Nanobody design against urease accessory protein UreD

The target is UreD from Actinomycetes, an accessory protein that helps urease acquire its nickel. The site is a surface made mostly of strands, with small hydrophobic side chains and prolines lying among a few charged and polar residues.

Target sequence: MELRDAYPMGAGIRSWRRTLRLDRGDPAAVVVTDAWELADPGRVDLRLLAAAPVEVVAPGLLHAGGLAIRYDPALLTPAVEAVPLDDDELARVWGPALYRVTLSGQALVASHTLTAGRLLSR

Starting nanobody: QVQLQESGGGLVQAGGSLRLSCAASGTTLSNNAMGWYRQAPGKEREFVAAINAKGETLYADSVKGRFTISRDNAKNTVYLQMNSLKPEDTAVYYCAVAIKRRGTNTYKPYWGQGTQVTVSS

Numbering runs sequentially along each chain and follows no antibody scheme. All structures and binding effects here are computed, not measured, and may be mistaken.

In the starting model, binder Y37, A96 and A98 gather around target P59, while binder F47 and L58 cover target L61. In CDR3, N105 and Y107 form backbone hydrogen bonds with target V80 and P78. Each trial modifies the incumbent, the best design so far, and is compared with it.

Trial 1 combines L58S, Y107L and P109R, and ranks worse. In the incumbent, L58 in CDR2 rests on target L61, Y107 lies against target V56 and P78, and P109 in CDR3 only brushes the site. The variant cannot be placed reliably, so lost hydrophobic contact is only a possible cause.

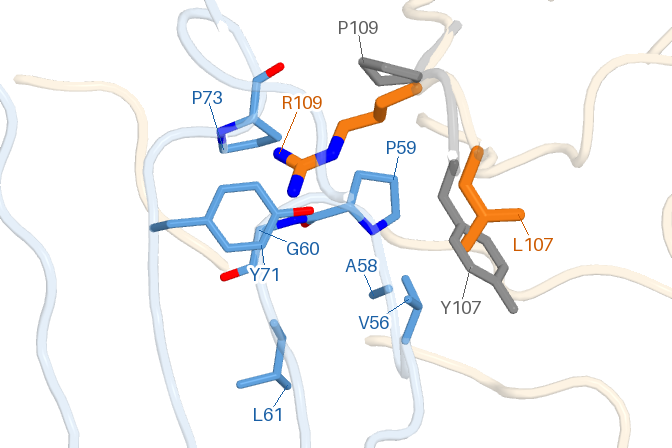
Y107L and P109R are overlaid on the earlier pose near target V56, P59 and P73, with old side chains gray, new ones orange and target residues blue. Here and below, any dashes link polar atoms that lie close in one sampled model; the text goes by what most predictions agree on, which may be fewer bonds.

Trial 2, A98M with Y107I, is predicted to impair binding. The small A98 sits against target P59, where methionine may lack room, and isoleucine removes the ring that meets target V56 and P78. No dependable pose is available to check either idea.

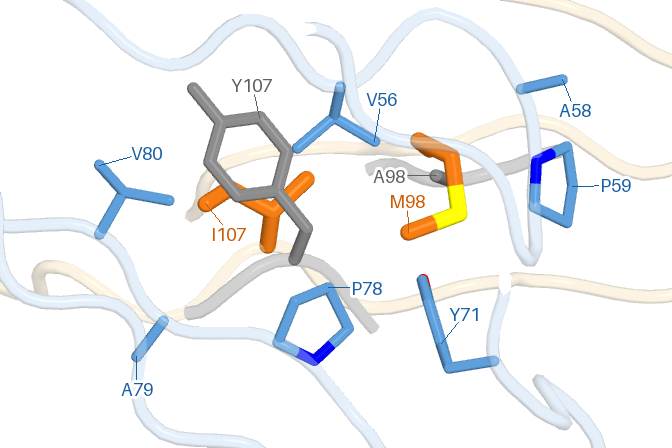
Y107I and A98M are shown with target V56, P59 and P78.

With N52R and N105D in trial 3, predicted affinity is lower. Beforehand, N52 in CDR2 hydrogen-bonds to target E55, and N105 lies against target V80. Arginine might seem a natural partner for that glutamate, but the variant's placement is too uncertain to show a pairing or to separate the effects of the two new charges.

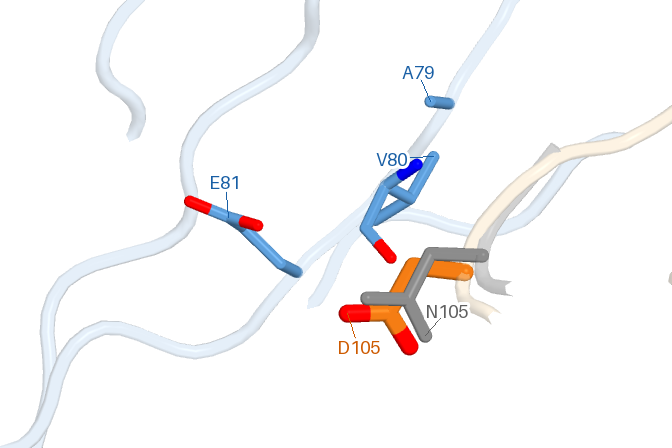
N105D appears beside target A79, V80 and E81.

Trial 4 makes M34L, N52L and A96K, and the modelled interaction gets weaker. M34 in CDR1 has only marginal contact with the target. Leucine cannot reproduce the side-chain hydrogen bonding of N52, and lysine puts a long, charged group where A96 meets target P59. Either could be costly, though the new contacts are unresolved.

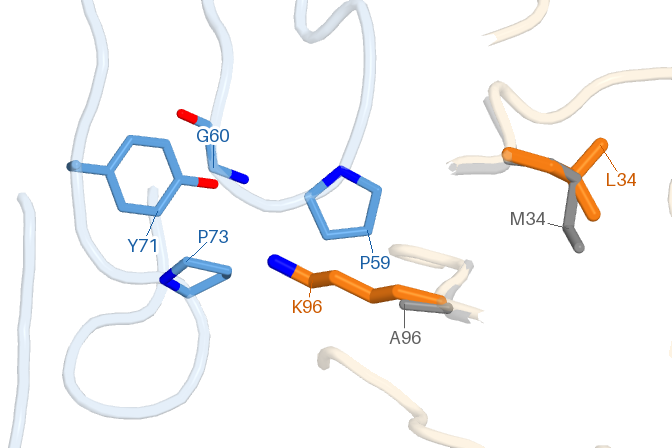
A96K and M34L are superimposed on the earlier pose near target P59, G60 and P73.

Trial 5 pairs A96R with N105M and is inferior by the score. No trustworthy pose emerges. Methionine could in principle keep the backbone bond from position 105 to target V80, so crowding of target P59 by arginine is a reasonable suspicion, but neither replacement is tested alone.

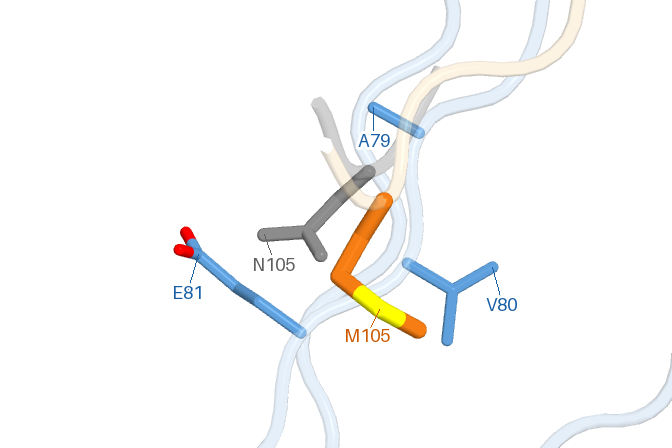
N105M is laid onto the earlier pose beside target A79, V80 and E81.

Trial 6, T106I and Y107V, ranks worse, leaving the starting design as the incumbent. T106 only grazes target T77, P78 and A79, whereas Y107 supplies both packing and a backbone bond. Valine may be too short to cover target V56 and P78 as the ring does, although the variant's geometry is uncertain.

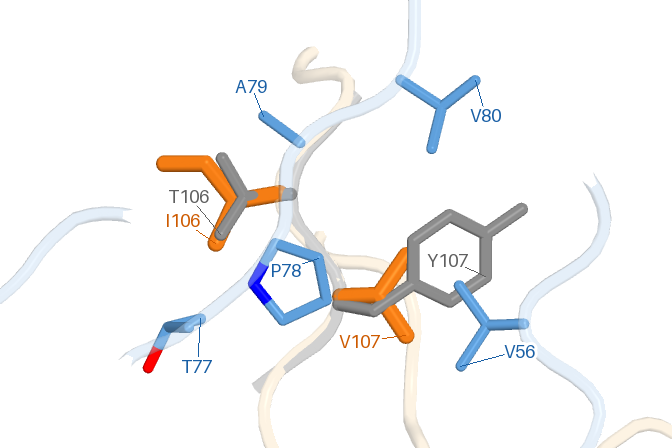
Y107V and T106I are shown with target V56, T77, P78 and A79.

Trial 7 introduces K54S, T106R and P109D, and is predicted to improve binding. R106 reaches farther than threonine, lying along target A79 and hydrogen-bonding to target S104, despite the like charge of target R43 nearby. D109 settles against target P59, and binder N105 gains a hydrogen bond to the backbone of target V80. Position 54 in CDR2 has no stable contact before or after. The fuller CDR3 interface plausibly explains the gain, and all three replacements are carried forward.

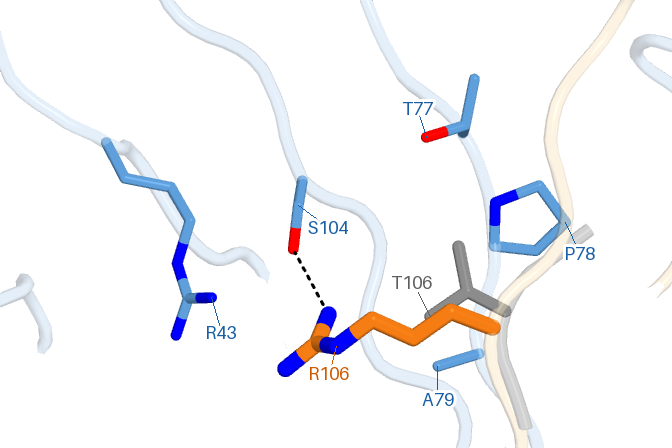
T106R is shown among target R43, T77, A79 and S104.

In trial 8, T57L and L58F make the modelled interaction stronger. Where binder L58 met target L61, F58 lies against target V57 and H63, a patch that a broad aromatic ring may cover better. Binder N52 also adds packing against target E55. Binder position 57 has no persistent contact in either form, which points toward the phenylalanine without isolating it. Both replacements join the incumbent.

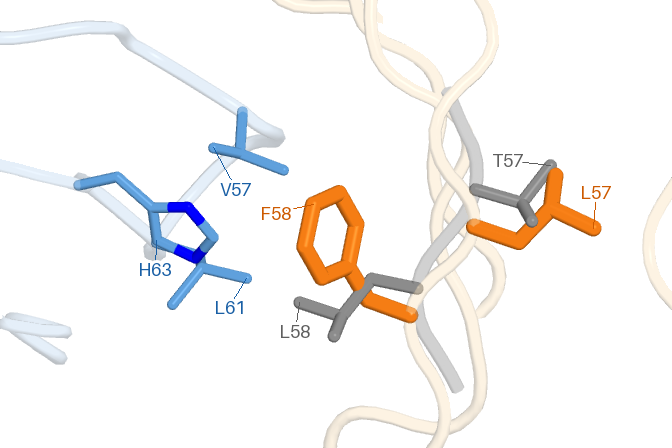
L58F and T57L appear with target V57, L61 and H63.

Trial 9 applies F58L and Y107K, and predicted affinity is far lower. It removes two rings, one from target V57 and H63 and the other from target V56 and P78. Lysine seems a poor match for the latter nonpolar surface, but the variant has no reliable pose, and the reversion to leucine may share the blame.

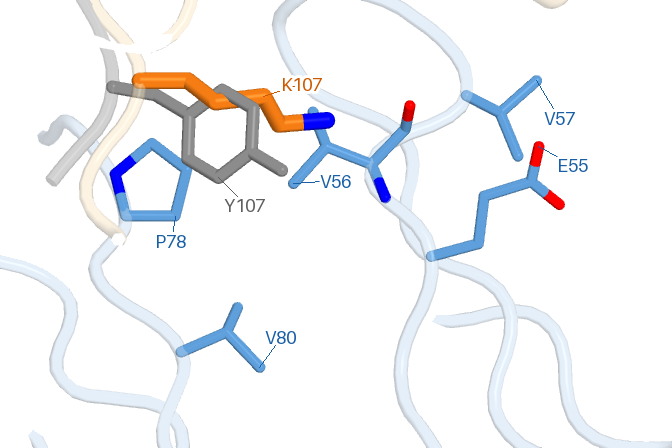
Y107K is overlaid on the earlier pose near target V56, P78 and V80.

Trial 10, N52S with E56R, is superior by the score. Binder E56 in CDR2 held a negative charge close to target E55, whereas R56 forms a salt bridge with it and leans on target H63. S52 gives up the asparagine's hydrogen bond and most of its packing. Binder N105 also loses its added hydrogen bond, and binder W111 its packing with target P73. Turning repulsion into attraction probably outweighs these losses, and both replacements are kept.

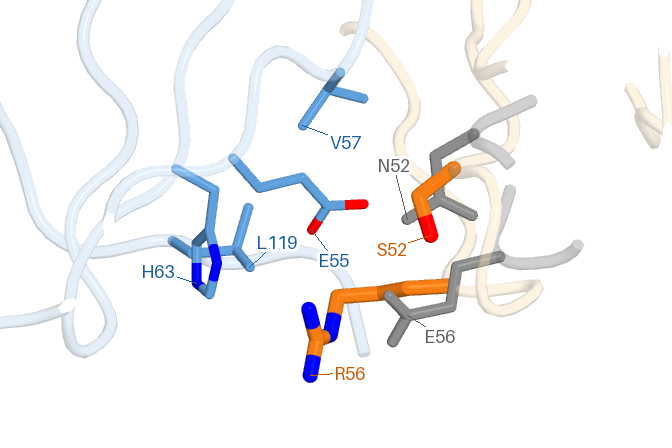
N52S and E56R are shown with target E55, V57, H63 and L119.

Trial 11 brings A50Y, A98L and R106F together and ranks far worse. In the incumbent, A50 in CDR2 just reaches target V57, A58 and L61, and A98 meets target P59, so larger residues may not fit. R106 by now hydrogen-bonds to target S104 and the backbone of target T77, which a phenylalanine side chain cannot do. Without a credible pose, these remain inferences.

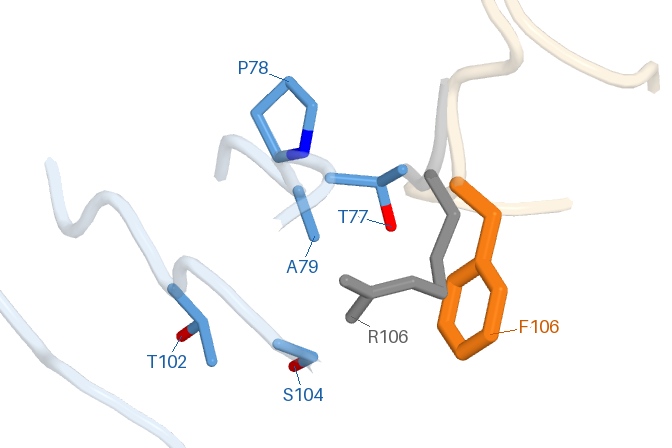
R106F is superimposed on the earlier pose beside target T77, A79 and S104.

M34N and I99V, in trial 12, are predicted to impair binding. Binder position 34 skims target V57 and A58 both before and after, and position 99 in CDR3 has no steady contact. Binder S54 even gains a hydrogen bond to target E55, so the contacts do not explain the result. M34 usually points into a nanobody's core, where a polar residue may be unsettling.

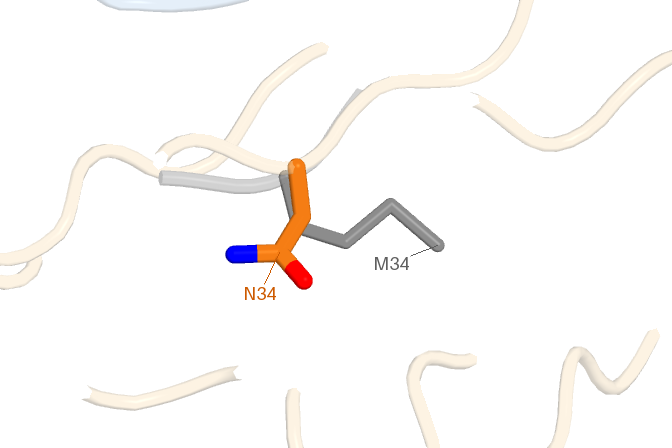
M34N is shown with no target residue close enough to draw.

Trial 13 makes A96Y, R106S and Y107F, and the modelled interaction gets much weaker. Y96 hydrogen-bonds to the backbone of target V57 and contacts target A58 and P59, but binder A98 loses its hold on that proline. S106 drops both of the arginine's hydrogen bonds and scarcely reaches target A79. F107 retains target V56 and the backbone bond to target P78, yet no longer packs against the latter. The losses along CDR3 appear to exceed what Y96 adds.

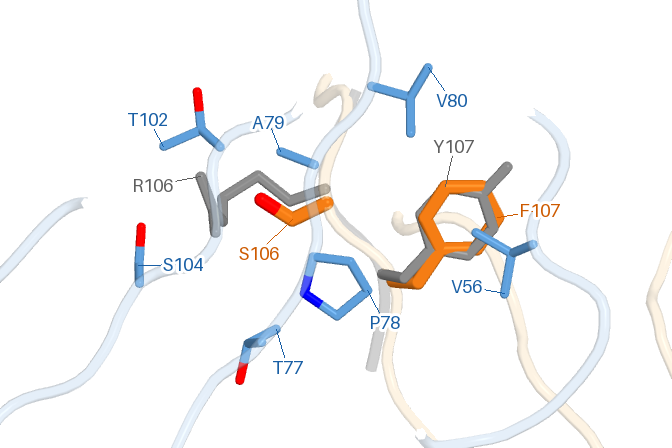
Y107F and R106S appear with target V56, P78, A79 and S104.

Trial 14, G35L with R106F, is far inferior by the score. G35 in CDR1 lies at the edge of contact with target A58, possibly with little space for a side chain, and the polar group of R106 is again removed. The complex is too uncertain to tell which matters more.

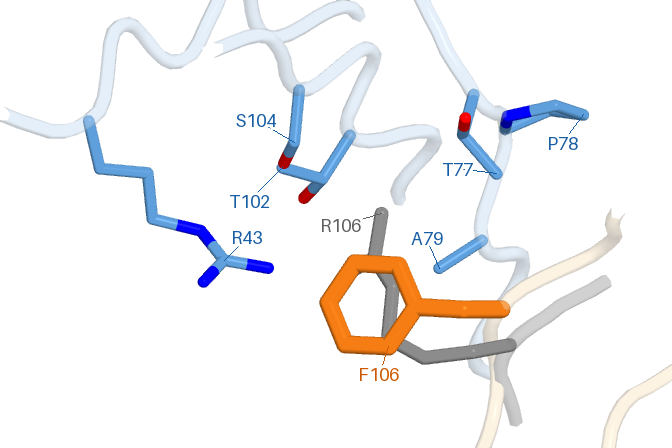
R106F is shown among target R43, T77, A79 and S104.

For G35N and L57S in trial 15, predicted affinity is much lower. Binder L57 makes only glancing contact with target S121 and R122, as G35 does with target A58. Such light contacts do not explain so large a drop, and the new ones cannot be established. A need for glycine's small size or backbone freedom is one possibility.

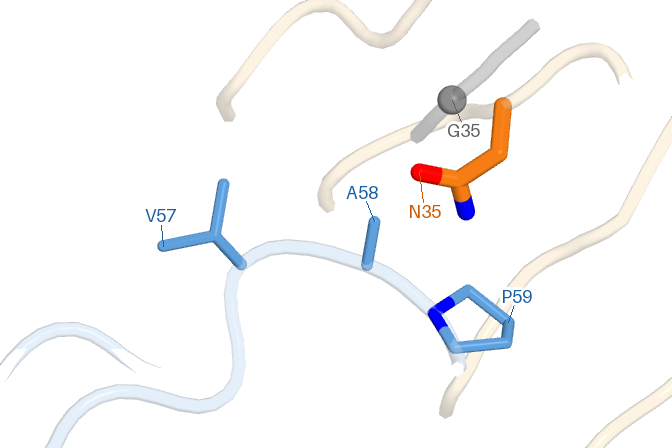
G35N appears near target V57, A58 and P59.

Trial 16 changes CDR1 with L29F and A33G, and ranks better. Position 29 has no lasting target contact in either form, and G33 gives up most of the alanine's contact with target V57. However, binder S52 now rests on that valine, and binder F58 extends to target A68. Removing a methyl group may let CDR2 sit closer, or F29 may reshape the loop from within. Both replacements enter the incumbent.

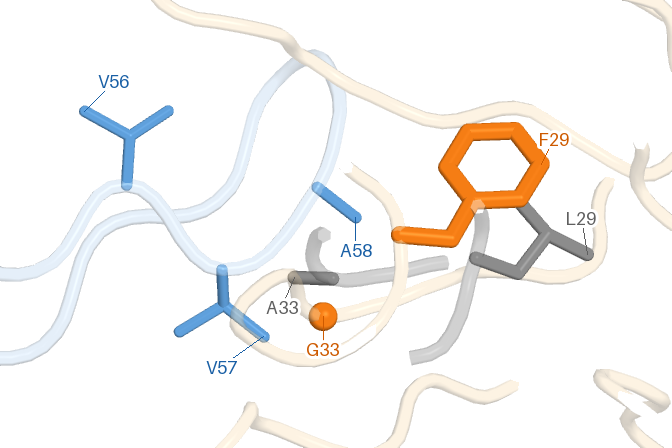
A33G and L29F are shown with target V56, V57 and A58.

Trial 17 combines G35F, F58H and V97I, and is predicted to impair binding severely. The incumbent's F58 spans target V57, L61, H63, A68 and L119, a largely nonpolar patch that probably suits histidine less well. Phenylalanine adds bulk at binder position 35, while V97 in CDR3 only brushes target P59. No reliable pose is found, and the causes cannot be separated.

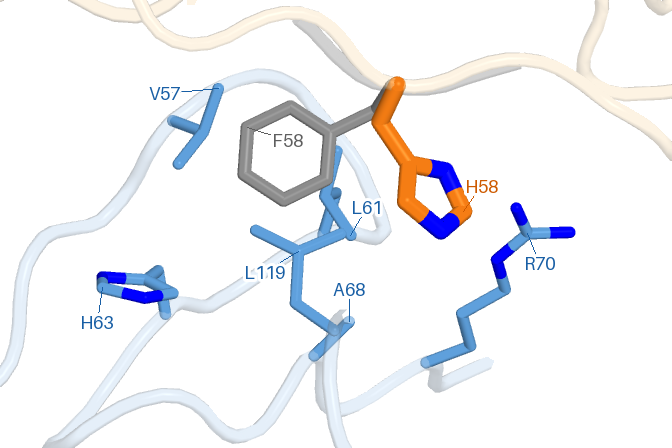
F58H is laid onto the earlier pose among target V57, L61, H63, A68 and L119.

The best design overall comes from trial 16. It carries L29F, A33G, N52S, K54S, E56R, T57L, L58F, T106R and P109D, ranks far better than the start, and has a confidently predicted interface.

Final nanobody: QVQLQESGGGLVQAGGSLRLSCAASGTTFSNNGMGWYRQAPGKEREFVAAISASGRLFYADSVKGRFTISRDNAKNTVYLQMNSLKPEDTAVYYCAVAIKRRGTNRYKDYWGQGTQVTVSS

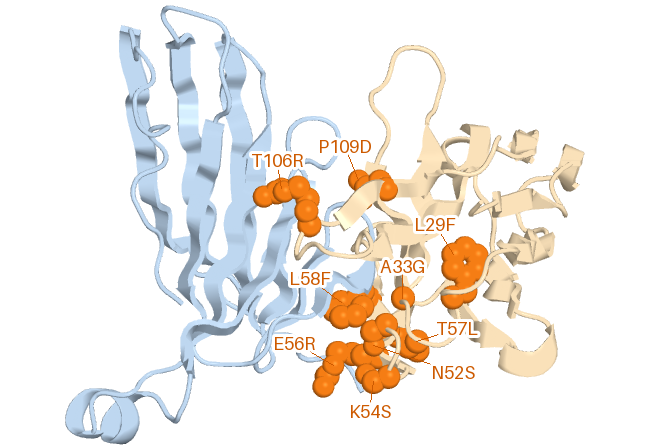
The whole final complex shows the target in pale blue and the binder in pale orange, with side chains that differ from the start as orange spheres.

The predictions favor a binder that surrounds target P59 without crowding it. Small A96 and A98 sit against it along with D109 and framework residues Y37 and W111, and Y37 also bonds to its backbone. The neighboring hydrophobic patch favors aromatic rings, with binder F47 on target L61 and R70, and binder F58 across target V57, L61 and H63. Near target E55, the favored CDR2 has serine at 52 and arginine in place of glutamate at 56. In the final model, however, R56 lies against target H63 and L119 without the earlier salt bridge, and the backbone of binder A53 bonds to target E55.

Along target T77 to V80, the predictions favor keeping the backbone bonds of binder N105 and Y107, the tyrosine ring itself, and a long hydrogen-bond donor such as arginine at 106. They argue against enlarging binder G35, A96 or A98, putting a polar residue at 34 or 58, or replacing R106 or Y107. Every trial changes several residues at once, so each of these preferences is inferred from combinations.